# A nanobody against an XRE-family helix-turn-helix domain

The target is the XRE-family HTH domain of a DNA-binding transcriptional regulator from Actinomycetes.

Target sequence: MSRVRAAQLPPVAVRRSIRRRANASLRDMGLTLGVSPMTVLRWEHGTSEPRLENAIAYRRLLDALHEATR

Starting nanobody, numbered sequentially along the chain: EVQLVESGGGLVRAGGSLRLSCAASLRPSDYPIASLGWFRQDPGKEREFVAAIFWSLNVTSYPDSVKGRFTISKDNARNAVYLQMNNLKPEDTAVYYCAVGFLSSRRAESYDYWGQGTQVTVSS

In silico complex, binder last:
């Protein structure tokens, strides 16, 4: 699987929904991903997008949280 | 190399309780993305998901068959996870395995390291 496809993220509203359903705070997401909570907030609002490496990690985390809650 | 040691198994009557422990050591850089899970297995069958916790997120996951009866928790100081099993039923009889993965949840295939297992037997 190419790294570009592994970096594809769901729409911003879906990112927030997955986090909230998992009861994960922005701080918890940031600690897991190695970024600030404000960075995660910006990704959820679409005011910034993660670059390749962060996008891969964020996608993996979102997938894992979605699986854990559905 | 990750080593996982389960303990706390044994024989208990239906309705009873047991607490399983799993000691694990990971590199400090692994803990942010580590998931610790409990699975159980009867001979000749696939491993069944029992519980998982995302170490840094404190997010937990359970199948319906154990929800409300089993609780996974962690101890940062000891780098350990626990499975509190209450209101045990004969169908909970199995070998219980602790496992470690990275951004893993319910699928056994996503876990990279496994313990040797501890037997839990629930009698009528």
């Amino acid at each position: 699987m190419s790294r570009v496809r592994a970096a594809q993220l769901p729409p911003v509203a879906v990112r927030r929904s997955i986090r909230r359903r998992a009861n994960a705070s922005l701080r918890d997401m940031g600690l897991t991903l190695g970024v600030s909570p404000m960075t995660v907030l910006r990704w959820e609002h679409g005011t910034s997008e993660p670059r390749l490496e962060n996008a891969i990690a964020y996608r993996r985390l979102l997938d894992a949280l979605h699986e854990a809650t559905r | 190399e990750v080593q996982l040691v389960e303990s706390g198994g044994g024989l208990v009557r239906a309705g009873g309780s047991l607490r399983l422990s799993c000691a694990a050591s990971l590199r400090p850089s692994d803990y942010p993305i580590a998931s610790l899970g409990w699975f159980r297995q009867d001979p000749g069958k696939e491993r069944e998901f029992v519980a998982a916790i995302f170490w840094s997120l404190n997010v937990t996951s359970y199948p319906d068959s154990v929800k409300g009866r089993f609780t996974i928790s962690k101890d940062n100081a000891r780098n350990a996870v626990y499975l509190q099993m209450n209101n045990l039923k004969p169908e909970d009889t199995a070998v219980y395995y602790c496992a470690v993965g990275f951004l893993s949840s319910r699928r056994a295939e996503s876990y990279d390291y496994w313990g040797q297992g501890t037997q839990v037997t629930v009698s009528s």

All structures were modeled, and their implications for binding are predictions that no experiment has tested.

## p.Ser105Leu

Ser105, in the nanobody's CDR3, rested against target Ala68. The leucine mutant ranked far worse than the starting design, which remained the incumbent. No reliable pose emerged, leaving the cause unclear.

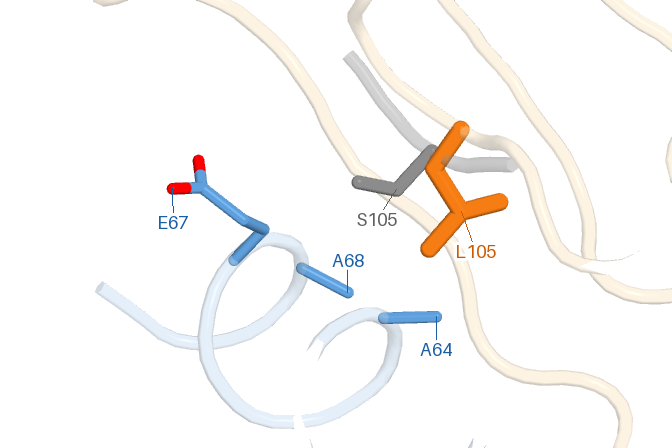
p.Ser105Leu near target Ala64, Glu67 and Ala68, with the old side chain gray, the new one orange and target residues blue. Only one of the repeated predictions is pictured each time, with dashes for its possible hydrogen bonds; the text goes by what most predictions agree on, which may be fewer bonds.

## p.Phe102Arg/p.Ser110Asp

In CDR3, the backbone of Phe102 hydrogen-bonded to target Arg60, while Ser110 had no stable contact. Together, the substitutions were expected to hurt. The model could not place this mutant with confidence, and neither substitution could be singled out.

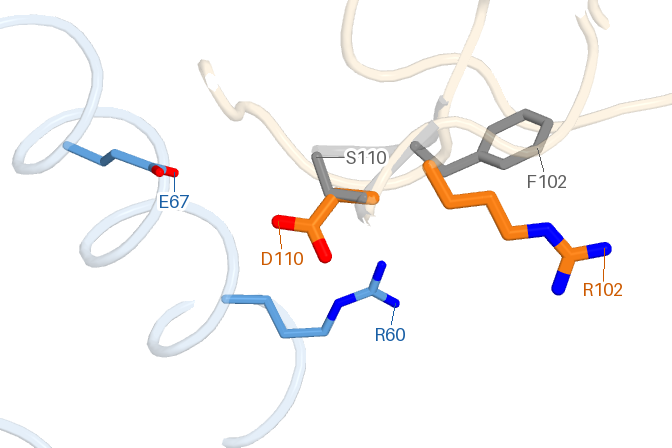
p.Phe102Arg/p.Ser110Asp laid onto the earlier pose, with target Arg60 and Glu67.

## p.Ile33Gln/p.Ser105Leu

Ile33, in CDR1, only grazed target Thr32, and Ser105 lay against target Ala68. This mutant was predicted to bind better and became the incumbent.

Gln33 packed against target Thr32 and hydrogen-bonded to its backbone, whereas Leu105 merely brushed target Ala64 and Ala68. Nanobody Phe54 shifted from target Ala68 to Leu61, and Leu103 reached target Ala57, while contacts with target Met29 and Ala22 disappeared. Since Leu105 alone had fared badly, glutamine made the difference in this background, perhaps by using its amide to settle the pose.

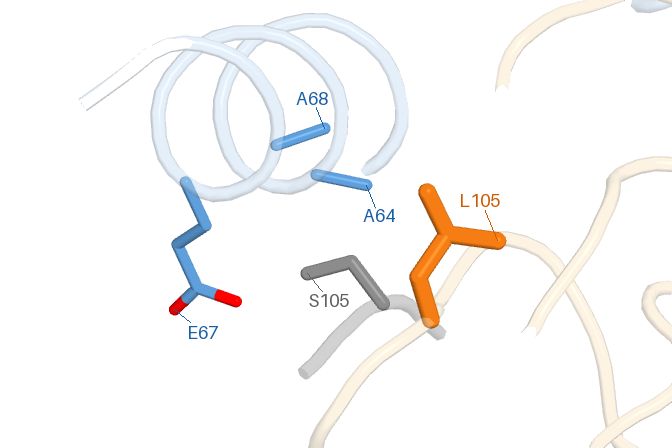
p.Ser105Leu beside target Ala64, Glu67 and Ala68.

## p.Ser61Leu/p.Leu103Glu

Ser61, in CDR2, touched target Ala68, and Leu103, in CDR3, nestled against target Ala57, Arg60 and Leu61. The mutant ranked far below the incumbent and had no dependable pose. A carboxylate may have suited the largely nonpolar patch poorly, though added bulk at position 61 could also have contributed.

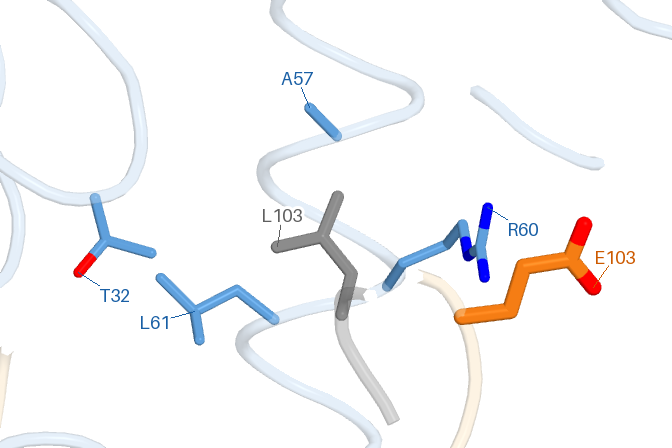
p.Leu103Glu laid onto the earlier pose, with target Thr32, Ala57, Arg60 and Leu61.

## p.Leu57Tyr/p.Phe102Glu

Leu57, in CDR2, leaned on target Asp28, and Phe102 bonded to target Arg60 through its backbone. Much worse binding was predicted for the pair. Glutamate might in principle attract that arginine, but no credible pose was found, and its effect could not be separated from that of the bulkier tyrosine.

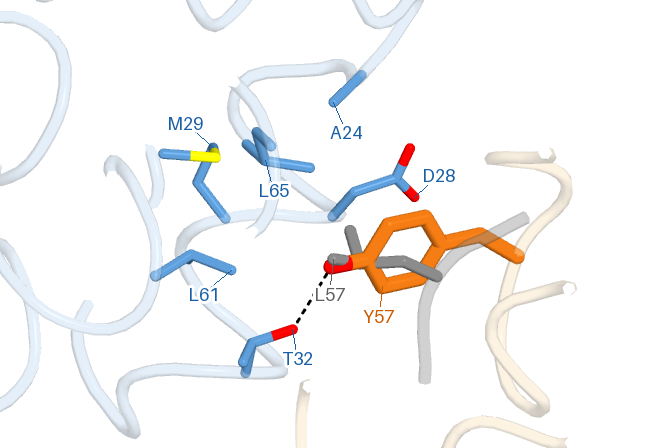
p.Leu57Tyr among target residues including Asp28, Met29, Thr32 and Leu61.

## p.Thr60Phe/p.Leu103Gln

Thr60, in CDR2, skimmed target Ala68, while Leu103 covered target Ala57, Arg60 and Leu61. The substitutions were expected to hurt greatly.

Phe60 added little contact, and Gln103 kept only a faint touch on target Arg60. Nanobody Gln33 also lost hold of target Thr32. New hydrogen bonds, from Ser56 to target Thr32 and Ser104 to target Glu67, did not compensate. Lost leucine packing was a plausible cause, although Phe60 was not tested separately.

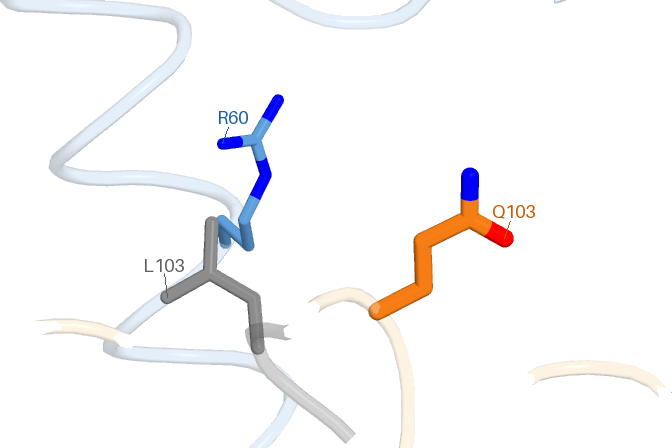
p.Leu103Gln and target Arg60, with the old binder laid onto the new pose.

## p.Ser56Tyr

Ser56, in CDR2, lightly touched target Asp28 and Thr32. The tyrosine mutant ranked about level with the incumbent, which was retained. Its ring only brushed those residues and target Leu31, suggesting an edge position with room for bulk but little to gain from it.

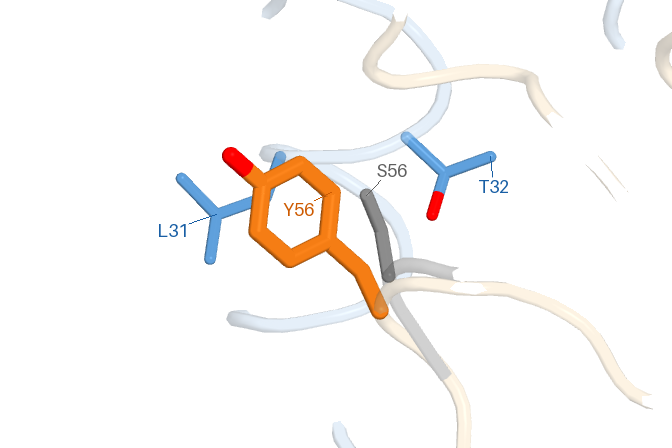
p.Ser56Tyr beside target Leu31 and Thr32.

## p.Leu103Arg

Here the leucine lying on target Ala57, Arg60 and Leu61 was replaced on its own. The mutant was predicted to bind far worse.

Arg103 scarcely reached target Arg60, and nanobody Gln33 lost its hydrogen bond, although others formed to target Thr32 and Glu67. Together with the glutamate and glutamine mutants, this suggested that the patch needed a nonpolar side chain that could shed water cheaply and pack closely.

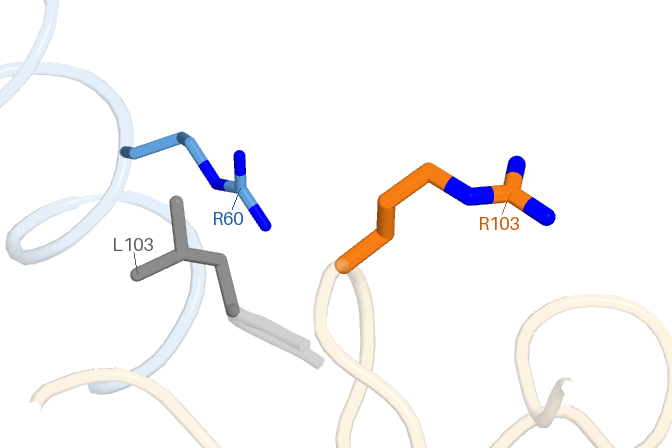
p.Leu103Arg and target Arg60, with the old binder laid onto the new pose.

## p.Gln33Leu

Nanobody Gln33 packed on target Thr32 and hydrogen-bonded to its backbone. Leucine ranked far worse, with no well-defined pose. Like the original isoleucine, its side chain cannot form hydrogen bonds, which supported a role for the amide.

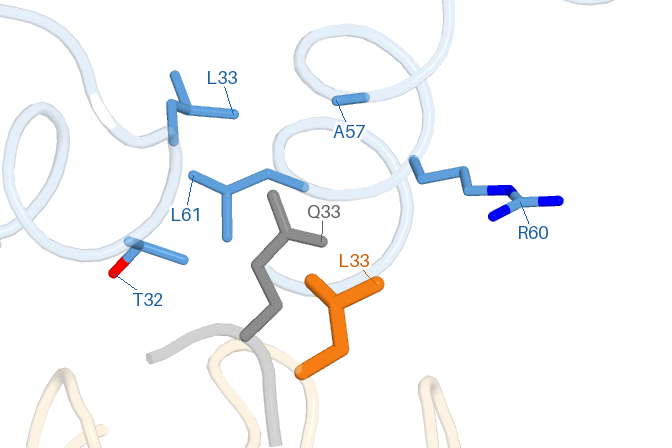
p.Gln33Leu near target Thr32, Leu33, Ala57, Arg60 and Leu61.

## p.Leu105Asp/p.Arg106Lys

In CDR3, Leu105 grazed target Ala64 and Ala68, and Arg106 grazed target Glu67. Changing both was expected to hurt severely.

Asp105 made no lasting contact, and Lys106 lay near the like charge of target Arg70. Repulsion there, or an acid introduced near target Glu67, might have been responsible.

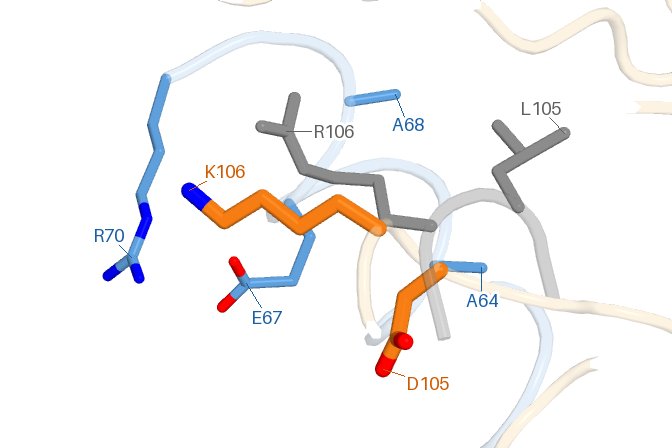
p.Leu105Asp/p.Arg106Lys with target Ala64, Glu67, Ala68 and Arg70.

## p.Phe102Arg

Phe102, whose backbone bonded to target Arg60, was now changed alone. The mutant ranked better and became the incumbent, carrying Gln33, Arg102 and Leu105.

Arg102 preserved the backbone bond but brought a positive charge close to target Arg60, so these contacts did not explain the gain. The earlier mutant with Arg102 had included Asp110 and lacked Gln33 and Leu105, and either difference could have mattered.

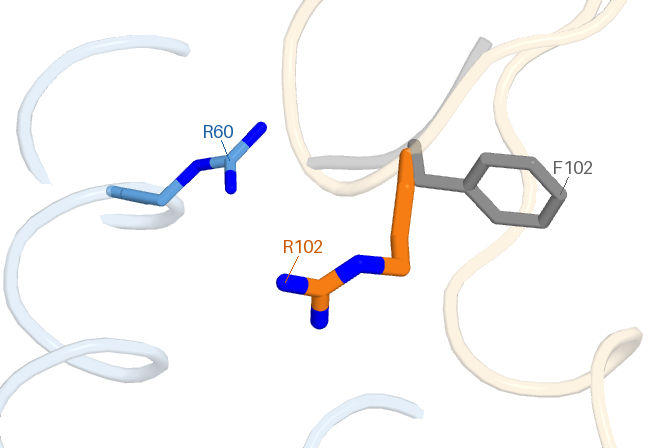
p.Phe102Arg beside target Arg60.

## p.Gln33Ile/p.Ser56Arg

In the new incumbent, Gln33 only skimmed target Thr32, Leu33 and Ala57, while Ser56 packed against target Thr32. This pair was predicted to bind much worse.

Ile33 had no persistent contact, and Arg56 just brushed target Asp28, Leu31 and Thr32. Nanobody Arg102 lost its bond to target Arg60, although Arg106 gained a salt bridge with target Glu67. The result fitted a preference for glutamine at position 33, without excluding harm from Arg56.

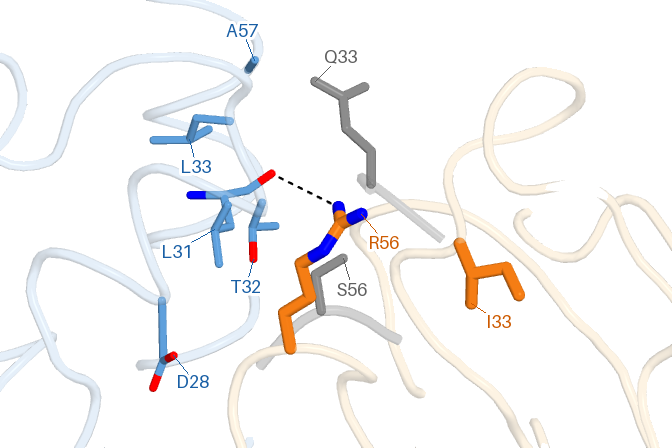
p.Gln33Ile/p.Ser56Arg with target Asp28, Leu31, Thr32, Leu33 and Ala57.

## p.Leu57Asn

Nanobody Leu57 spanned target Asp28 and Leu61. Asparagine was expected to hurt badly. It stayed against target Asp28 and hydrogen-bonded to target Thr32, but no longer packed on target Leu61. The new polar bond apparently could not repay the lost hydrophobic contact.

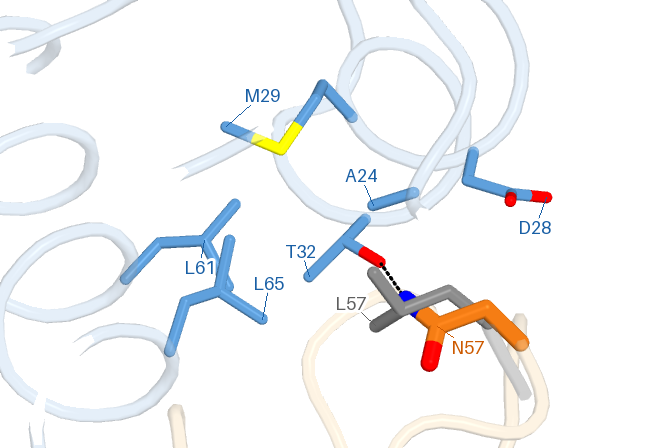
p.Leu57Asn among target residues including Asp28, Thr32, Leu61 and Leu65.

## p.Arg107Asn

Arg107, in CDR3, formed a salt bridge with target Glu67. The mutant ranked about the same, and the incumbent stood. Asn107 made no sustained contact, so the bridge seemed dispensable, as ion pairs exposed to water often are.

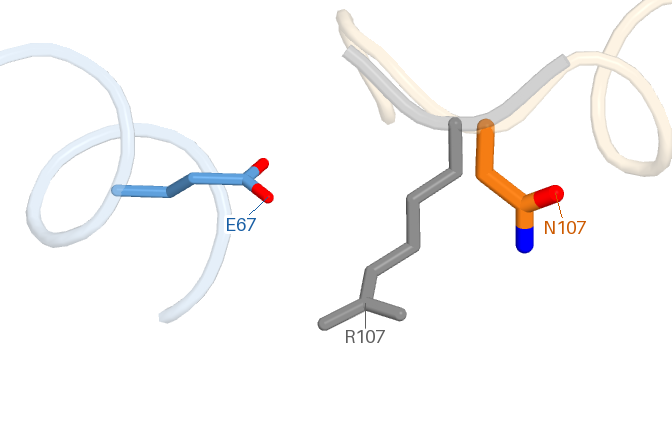
p.Arg107Asn near target Glu67.

## p.Arg102Tyr/p.Leu105Ile

Nanobody Arg102 held target Arg60 through its backbone, and Leu105 lightly touched target Ala64 and Ala68. The mutant ranked far worse.

Tyr102 packed against target Arg60 without the backbone bond, while Ile105 lay on target Glu67 and Ala68. CDR2 gained contacts with target Ala22 and Ala68, but Phe54 left target Leu61 and Leu103 left target Ala57. The pair seemed to trade central packing for less useful peripheral contacts.

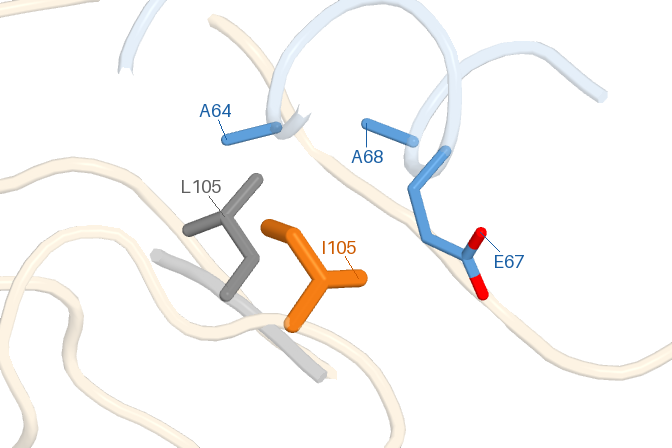
p.Leu105Ile beside target Ala64, Glu67 and Ala68.

## p.Gln33Thr/p.Arg102Phe

Nanobody Gln33 sat loosely by target Thr32, Leu33 and Ala57, and the Arg102 backbone bonded to target Arg60. Far worse binding was predicted, and the pose was unresolved. Restoring Phe102 undid an earlier gain, and threonine may have been too short to stand in for glutamine.

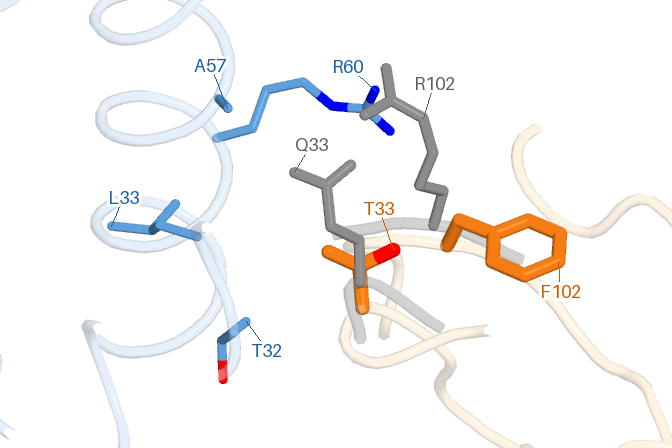
p.Gln33Thr/p.Arg102Phe with target Thr32, Leu33, Ala57 and Arg60.

## p.Phe54Val/p.Arg107Lys

Phe54, in CDR2, lay across target Leu61, Ala64 and Leu65, while Arg107 paired with target Glu67. These substitutions were expected to hurt greatly.

Neither new residue kept a stable contact. Nanobody Leu103 also lost target Ala57, although Leu105 packed closer to the target and Ser56 gained a hydrogen bond. Since position 107 had tolerated asparagine, the likelier cause was valine's inability to cover the surface that the ring had filled.

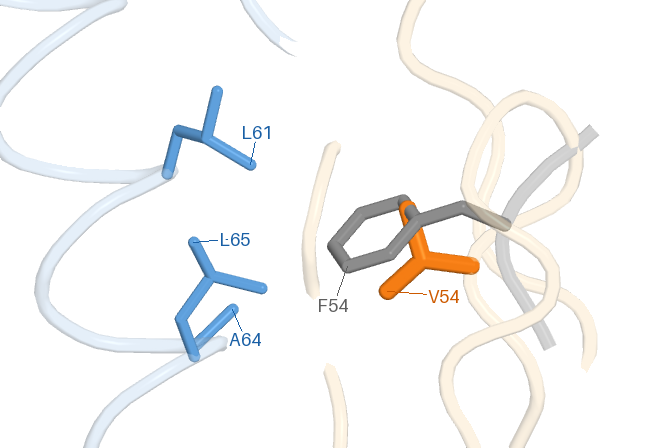
p.Phe54Val facing target Leu61, Ala64 and Leu65.

## The final design and the target's preferences

The best design, p.Ile33Gln/p.Phe102Arg/p.Ser105Leu, ranked far better than the start and had a confidently modeled interface.

Final sequence: EVQLVESGGGLVRAGGSLRLSCAASLRPSDYPQASLGWFRQDPGKEREFVAAIFWSLNVTSYPDSVKGRFTISKDNARNAVYLQMNNLKPEDTAVYYCAVGRLSLRRAESYDYWGQGTQVTVSS

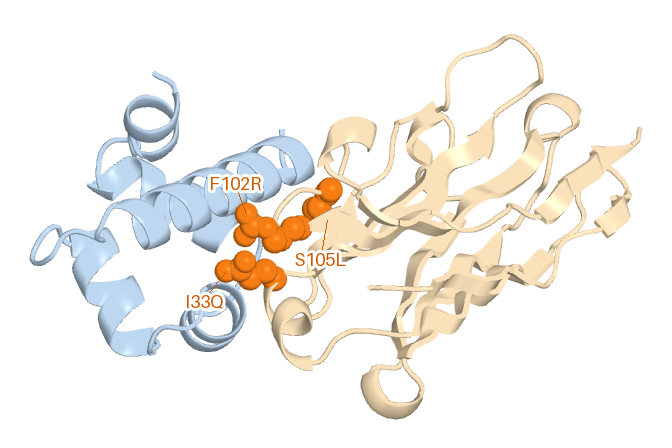
The final complex, with the target pale blue, the nanobody pale orange and side chains that differ from the start as orange spheres.

The predictions favored nonpolar coverage of the target's helical surface around Ala57, Leu61, Ala64 and Leu65. Nanobody Phe54 supplied a broad ring and Leu57 and Leu103 supplied aliphatic bulk, with Val59 on target Leu65 and Ser61 on target Ala68 alongside.

Around this core, they favored glutamine at nanobody position 33, near target Thr32, although its hydrogen bond did not persist in the final model. They also favored arginine at position 102, with its backbone bonded to target Arg60, despite the like charges. Leu105 was beneficial only as part of a pair with Gln33, and its own value remained unproven. Nanobody positions 56 and 107 were more permissive, accepting tyrosine and asparagine respectively.

The predictions argued against polar or charged replacements for Leu57 and Leu103 and, less directly, against shrinking Phe54 or placing an acid at position 105. New hydrogen bonds at the rim did not make up for lost central packing.